Designing a minibinder against regulatory protein RecX

Target sequence, RecX: MSRSRAVVSSSVSTARHPYEDLIAHLTRTSPLGPGEAARVVADVLSYFSDSTEEYVRRRHGELKSKGFTNDEIFPRIAAELRGRRVAAPELSLRQLRRIVYG

Starting binder sequence: GLEDLFEAVKAESPKTQLILLAAIVAVVEKAGIPVSDEDRELMRKHFREAREVLERRIRKGEANEYEKYNFDLLSRWLERN

Predicted structure:
Amino acid sequence: MSRSRAVVSSSVSTARHPYEDLIAHLTRTSPLGPGEAARVVADVLSYFSDSTEEYVRRRHGELKSKGFTNDEIFPRIAAELRGRRVAAPELSLRQLRRIVYG
Amino acid sequence: GLEDLFEAVKAESPKTQLILLAAIVAVVEKAGIPVSDEDRELMRKHFREAREVLERRIRKGEANEYEKYNFDLLSRWLERN
Repeated sequence: MSRSRAVVSSSVSTARHPYEDLIAHLTRTSPLGPGEAARVVADVLSYFSDSTEEYVRRRHGELKSKGFTNDEIFPRIAAELRGRRVAAPELSLRQLRRIVYG
Repeated sequence: GLEDLFEAVKAESPKTQLILLAAIVAVVEKAGIPVSDEDRELMRKHFREAREVLERRIRKGEANEYEKYNFDLLSRWLERN
């Protein structure tokens, strides 16, 4: 029995769109309707999708106000991102500088 | 930021707050969202408070099936984090 080729629903989509399954899960496990569940999923993802850039900007400001130079700050932020419990984007020092300065 | 998300949740009715906090847990876990140590501590604070409310409602026999599910969901997350 093939586990990957005969299914028409979410099981066939092996690497795409887990959010449809998440929306269905929320609808099944809460009083939220499907539209409300989709809205909640989008809102939560929106808040988290900016969190790495927001962290970089905030942390840079904190260290700068304490008198650290950019040459000290960006390697430290890169190390802090690598120490996070979940995977963070691989960011170069150039990319960190661009997040702060544009 | 995540603080802004929890502020938006606090603007809702108490019942809606519990629903939204449980949904946040489900989204974070099932979508594989990266969570910093600072964000994790903020989540612990809010989820612990929600779990206490749900526990009291369960003890009083006031909780519906969604609330019982959400209590278990929050408890499992807090145990692992």

All structures and binding outcomes here are computed predictions, not measurements.

1. What happens to binding if we go with P34N in the binder? Prediction: nothing much; it is roughly unchanged. The proline sits in a loop and has no steady contact with RecX. With asparagine the binder shifts its pose, but the new residue only grazes target R85, V86 and A87, probably too lightly to matter. The starting design remains the current lead.

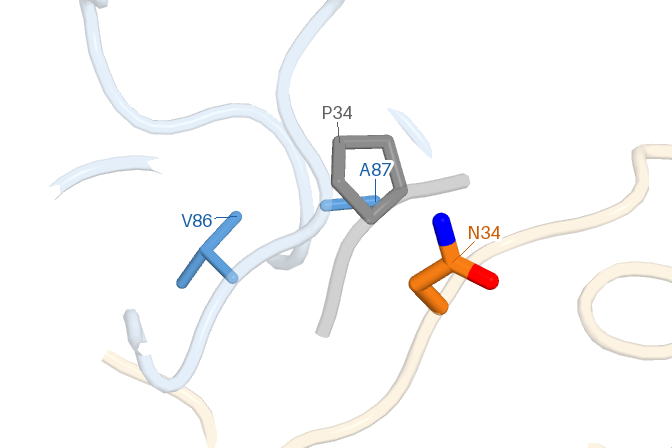
P34N near target V86 and A87, with the old side chain in gray, the new one in orange and target residues in blue. Dashes in these pictures mark polar contacts in a single prediction; some don't hold up in repeat predictions, and the text doesn't count them.

2. Is V27T deleterious to binding of the target? Prediction: no, it is neutral. Binder V27, in helix 2, rests against a hydrophobic patch formed by target L22, V41, V44 and L45. Threonine keeps only L22 and V44. It swaps a methyl group for a hydroxyl but preserves valine's size and branched shape, which may be why it is tolerated. Valine stays.

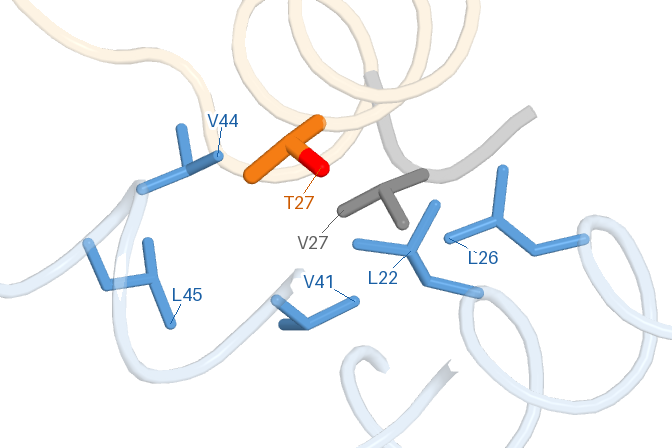
V27T with target L22, L26, V41, V44 and L45.

3. What is the binding consequence of A23W? Prediction: decline. Binder A23, also in helix 2, lies against target L26. With tryptophan there, the complex cannot be modelled with confidence, so no new contacts can be described. A plausible reading is that the helix comes too close to RecX here to admit a large ring system. The substitution is dropped.

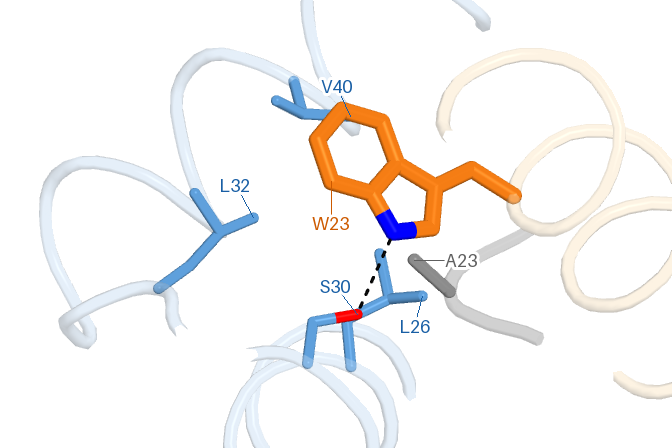
A23W with target L26, S30, L32 and V40.

4. Does A23H strengthen binding to the target? Prediction: no, binding gets weaker. Histidine is smaller and more polar than tryptophan, yet it too leaves the binder without a reliable placement. Both rings are much larger than the alanine methyl that meets target L26, so lack of room is a likely common cause. Alanine is kept.

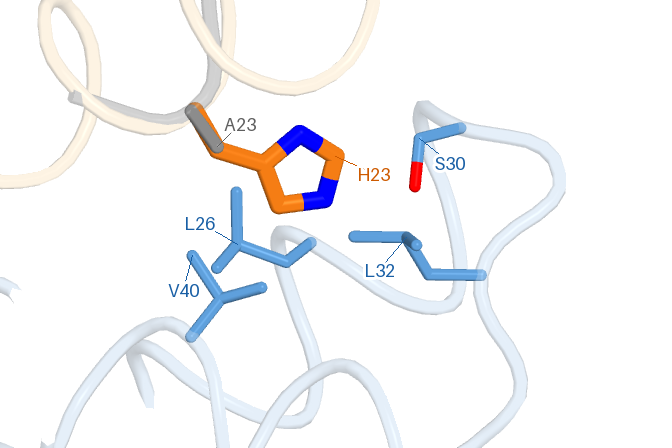
A23H laid onto the earlier design's pose, with target L26, S30, L32 and V40.

5. What is the expected binding outcome of V27W? Prediction: probably diminished binding. Valine's fit against target L22, V41, V44 and L45 gives way to a complex whose arrangement is uncertain. Tryptophan is hydrophobic, but its bulk may keep helix 2 from settling onto this patch. The current lead is still the starting design.

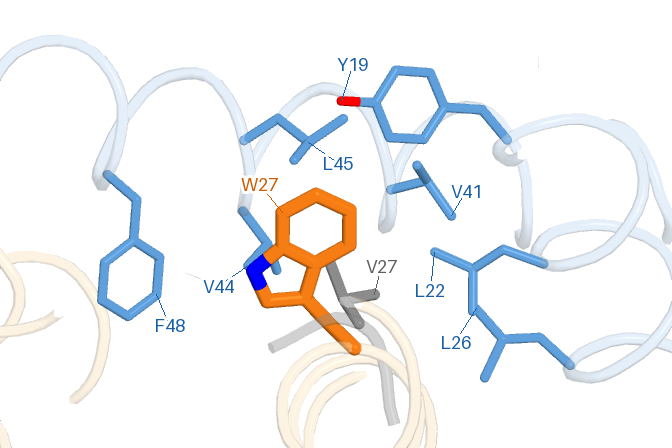
V27W laid onto the earlier design's pose, with target Y19, L22, L26, V41, V44, L45 and F48.

6. Would you expect R40M to loosen the binder's hold? Prediction: no, the hold is about the same. Binder R40, in helix 3, makes no lasting contact with RecX, and methionine only brushes target R84. Elsewhere, binder L2 gains packing with target Y47, while binder V35 meets target F48 and forms a backbone hydrogen bond to R84. These additions bring no clear benefit, and R40M is not carried forward.

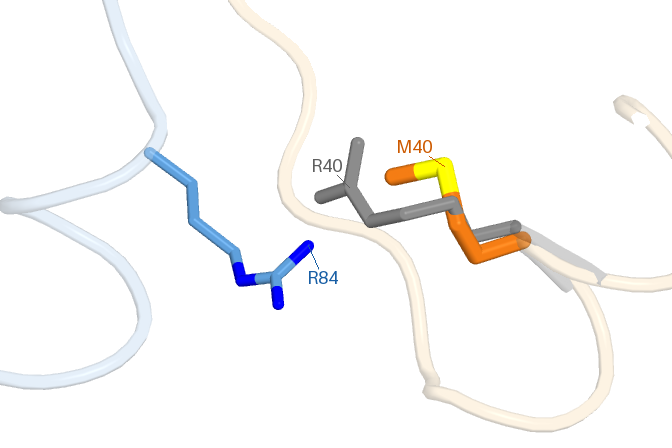
R40M near target R84, with the old binder laid onto the new pose.

7. What happens to binding with A26T? Prediction: it improves. Binder A26, in helix 2, makes only glancing contact with target L22, H25 and L26. Threonine packs against target L26, although binder V27 loses its contact with target L45. The slightly larger, branched side chain seems to fill space that alanine leaves open. A26T joins the current lead.

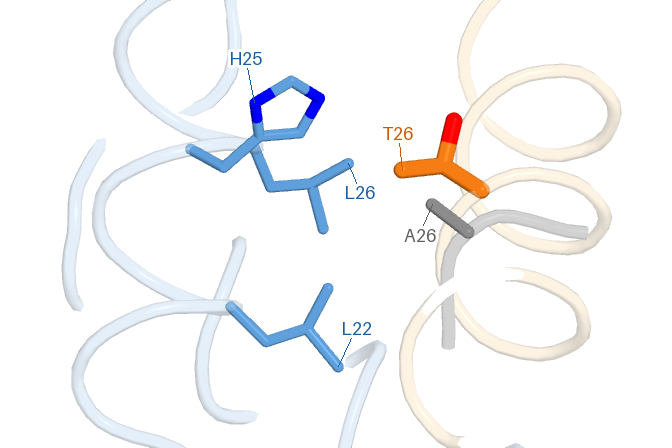
A26T with target L22, H25 and L26.

8. Is K30W/A31L deleterious to binding? Prediction: no, it is advantageous. Both positions are in binder helix 2. K30 lies against target L22 and H25, and tryptophan keeps these while adding D21. A31 meets target Y19, and leucine extends this to L22 and L45, while binder I33 loses L45. The larger nonpolar side chains probably cover this stretch of RecX more fully, though their separate contributions are unknown. Both are carried forward with A26T.

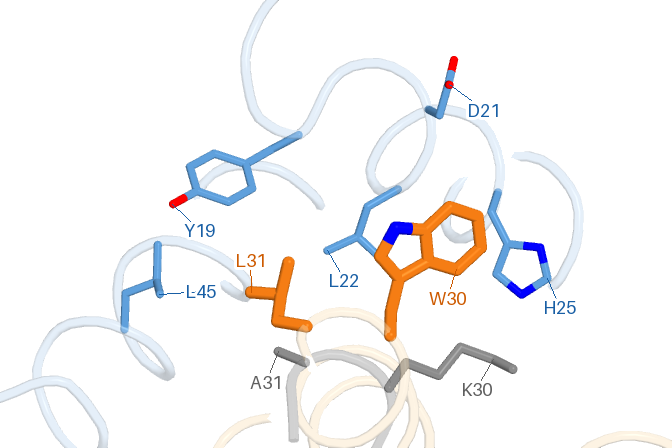
K30W/A31L with target Y19, D21, L22, H25 and L45.

9. Which verdict describes the effect of T26Y on binding? Prediction: decline. Where binder T26 packs against target L26, tyrosine also reaches L22 and H25 and hydrogen-bonds to H25. However, binder Y69 in helix 4 loses its packing with target T29. The ring may disturb the neighboring fit at a cost greater than its new contacts repay. Threonine stays.

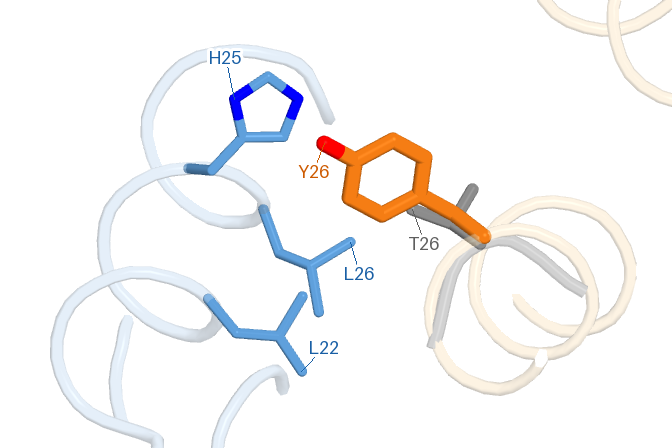
T26Y with target L22, H25 and L26, the old binder laid onto the new pose.

10. Does T26N/P34E strengthen binding? Prediction: no, it weakens it. Binder N26 keeps threonine's contact with target L26 and adds a hydrogen bond to H25. In the loop, binder P34 packs against target R85 in the current lead, whereas glutamate only skims R84 and V86. Binder V35 gains target F48. A more polar residue beside the target leucine or the loss of proline's packing could be responsible, and this step cannot separate them. Neither substitution is kept.

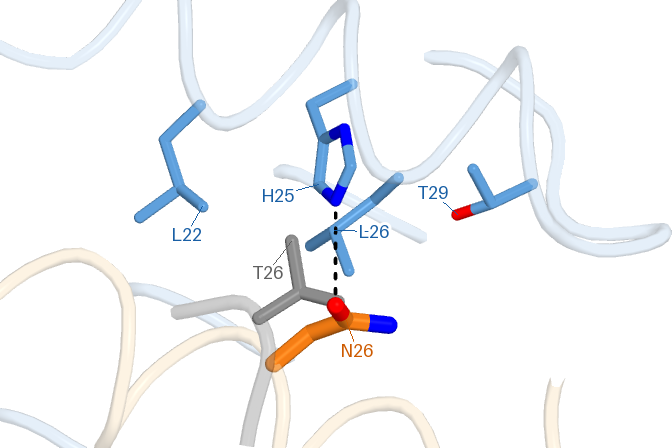
T26N with target L22, H25, L26 and T29.

11. What binding outcome is expected from L2V? Prediction: probably improved binding. Binder L2, near the start of helix 1, rests on target F48. Valine retains that contact, and its backbone forms a hydrogen bond with the backbone of target Y47. The pose shifts, and binder L5 and V35 also come to lie against F48. The shorter side chain may let this end of the binder settle closer. The current lead now carries L2V/A26T/K30W/A31L.

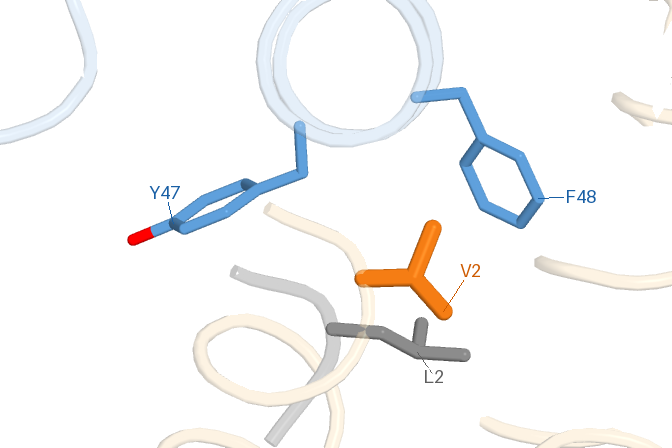
L2V with target Y47 and F48.

12. Would you expect V27N to loosen the hold on RecX? Prediction: yes, it loosens. In the current lead, binder V27 contacts target L22, V41 and V44; asparagine retains the two valines and loses L22. Its amide is likely costly to bury among side chains that offer no hydrogen bonds, and unlike the tolerated threonine it does not mimic valine's shape. Valine is retained.

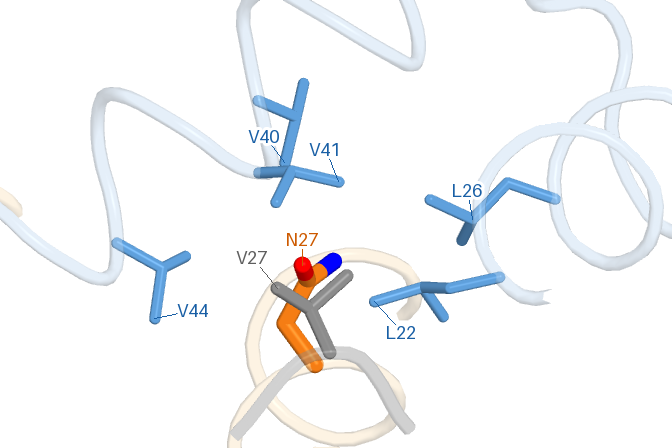
V27N with target L22, L26, V40, V41 and V44.

13. What happens to binding if we choose V27M? Prediction: it gets weaker. Methionine keeps valine's contacts with target L22, V41 and V44 and adds L45, but the pose moves. Binder L20 gains target V40 and binder P34 gains target R84. Meanwhile, binder V2 loses its backbone hydrogen bond to target Y47, binder L31 loses target L45, and binder V35 loses target F48. The longer side chain apparently fits at the expense of the surrounding interface. The current lead stands.

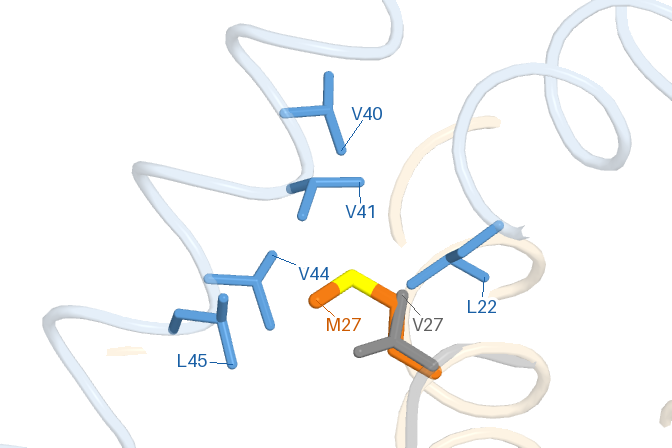
V27M with target L22, V40, V41, V44 and L45, the old binder laid onto the new pose.

14. Is L5I/Y66A deleterious to binding? Prediction: yes, it is. In binder helix 1, isoleucine keeps leucine's contacts with target Y47 and F48 and adds D43 and V44. In helix 4, Y66 spans target T29, S30 and P31, whereas alanine scarcely reaches T29. Elsewhere, binder I24 gains target F48, binder P34 gains target Y55, and binder L31 forms a backbone-to-backbone hydrogen bond with target R85. Losing the tyrosine's broad contact may outweigh all this, but neither substitution is tested alone. Both are dropped.

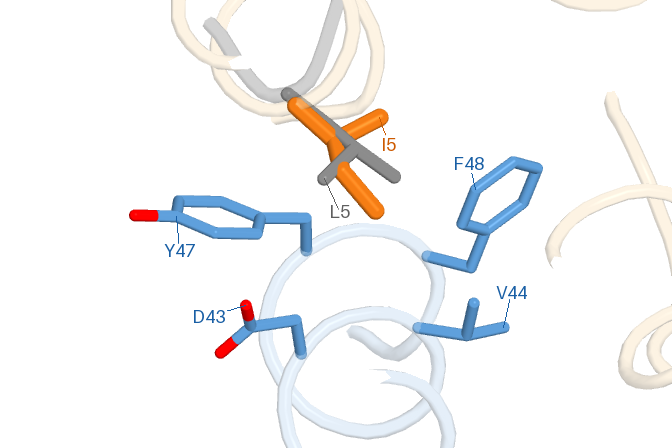
L5I with target D43, V44, Y47 and F48, the old binder laid onto the new pose.

15. What is the binding consequence of G1N? Prediction: none. Glycine, at the binder's amino terminus, lightly touches target Y47, D50 and S51, and asparagine just grazes Y47. Neither packs firmly, which suggests that this position contributes little. Glycine stays.

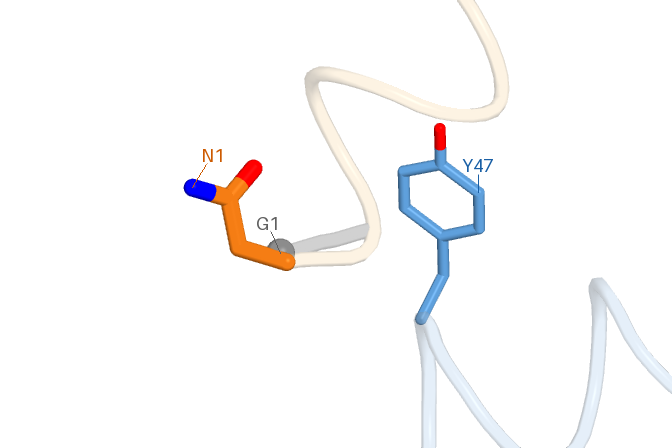
G1N near target Y47, with the old binder laid onto the new pose.

16. Does A23S/Y66W strengthen binding to RecX? Prediction: no, binding gets weaker. In the current lead, binder A23 only brushes target L26, L32 and V40, and serine does the same while also grazing S30. Binder W66 keeps target P31 but gives up tyrosine's packing with T29 and S30. Either a hydroxyl in nonpolar surroundings or a poorly matched ring could explain the decline. Neither substitution is carried forward.

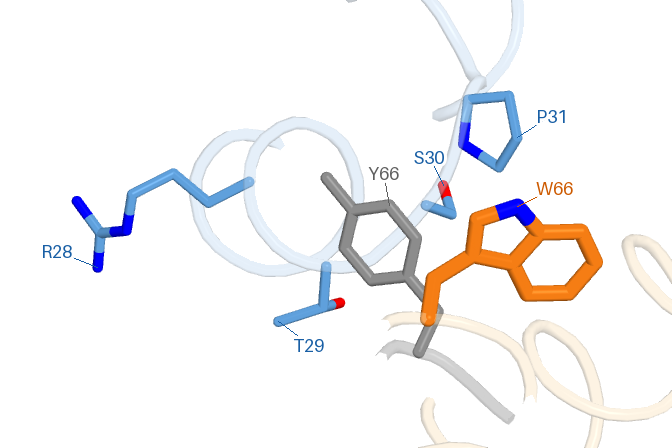
Y66W with target R28, T29, S30 and P31.

The best design overall carries L2V/A26T/K30W/A31L. It is predicted to bind far better than the starting design, and its interface is modelled with confidence.

Final binder sequence: GVEDLFEAVKAESPKTQLILLAAIVTVVEWLGIPVSDEDRELMRKHFREAREVLERRIRKGEANEYEKYNFDLLSRWLERN

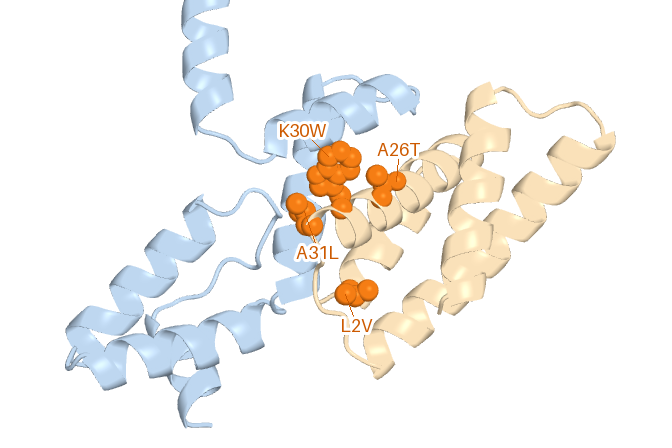
The whole final complex, with RecX in pale blue, the binder in pale orange and side chains that differ from the start as orange spheres.

The predictions favor a largely nonpolar interface centered on binder helix 2, with side chains sized to each site. Position 27, facing target L22, V41 and V44, suits a compact, branched residue: valine, with threonine tolerated in the starting design. Position 26 favors threonine against target L26, and position 23 is best left as alanine. There is room for bulk further along, where binder W30 and L31 together cover target Y19, D21, L22, H25 and L45.

On one flank, target Y47 and F48 anchor helix 1. The predictions favor valine at binder position 2, with its backbone hydrogen bond to Y47, and binder L5, V28, I33, V35 and M43 complete a hydrophobic cluster around F48. On the other flank, binder I19 meets target P31 and L32, while binder Y66 and Y69 rest on the stretch from target T29 to P31. Tyrosine at 66 looks worth keeping, although it is only ever replaced alongside another substitution. The single substitutions tried at binder positions 1, 34 and 40 make little predicted difference.

The predictions argue against large rings at binder positions 23, 26 and 27, and against an amide or a long side chain at 27. They also discourage adding a local contact or hydrogen bond when it displaces packing elsewhere on RecX.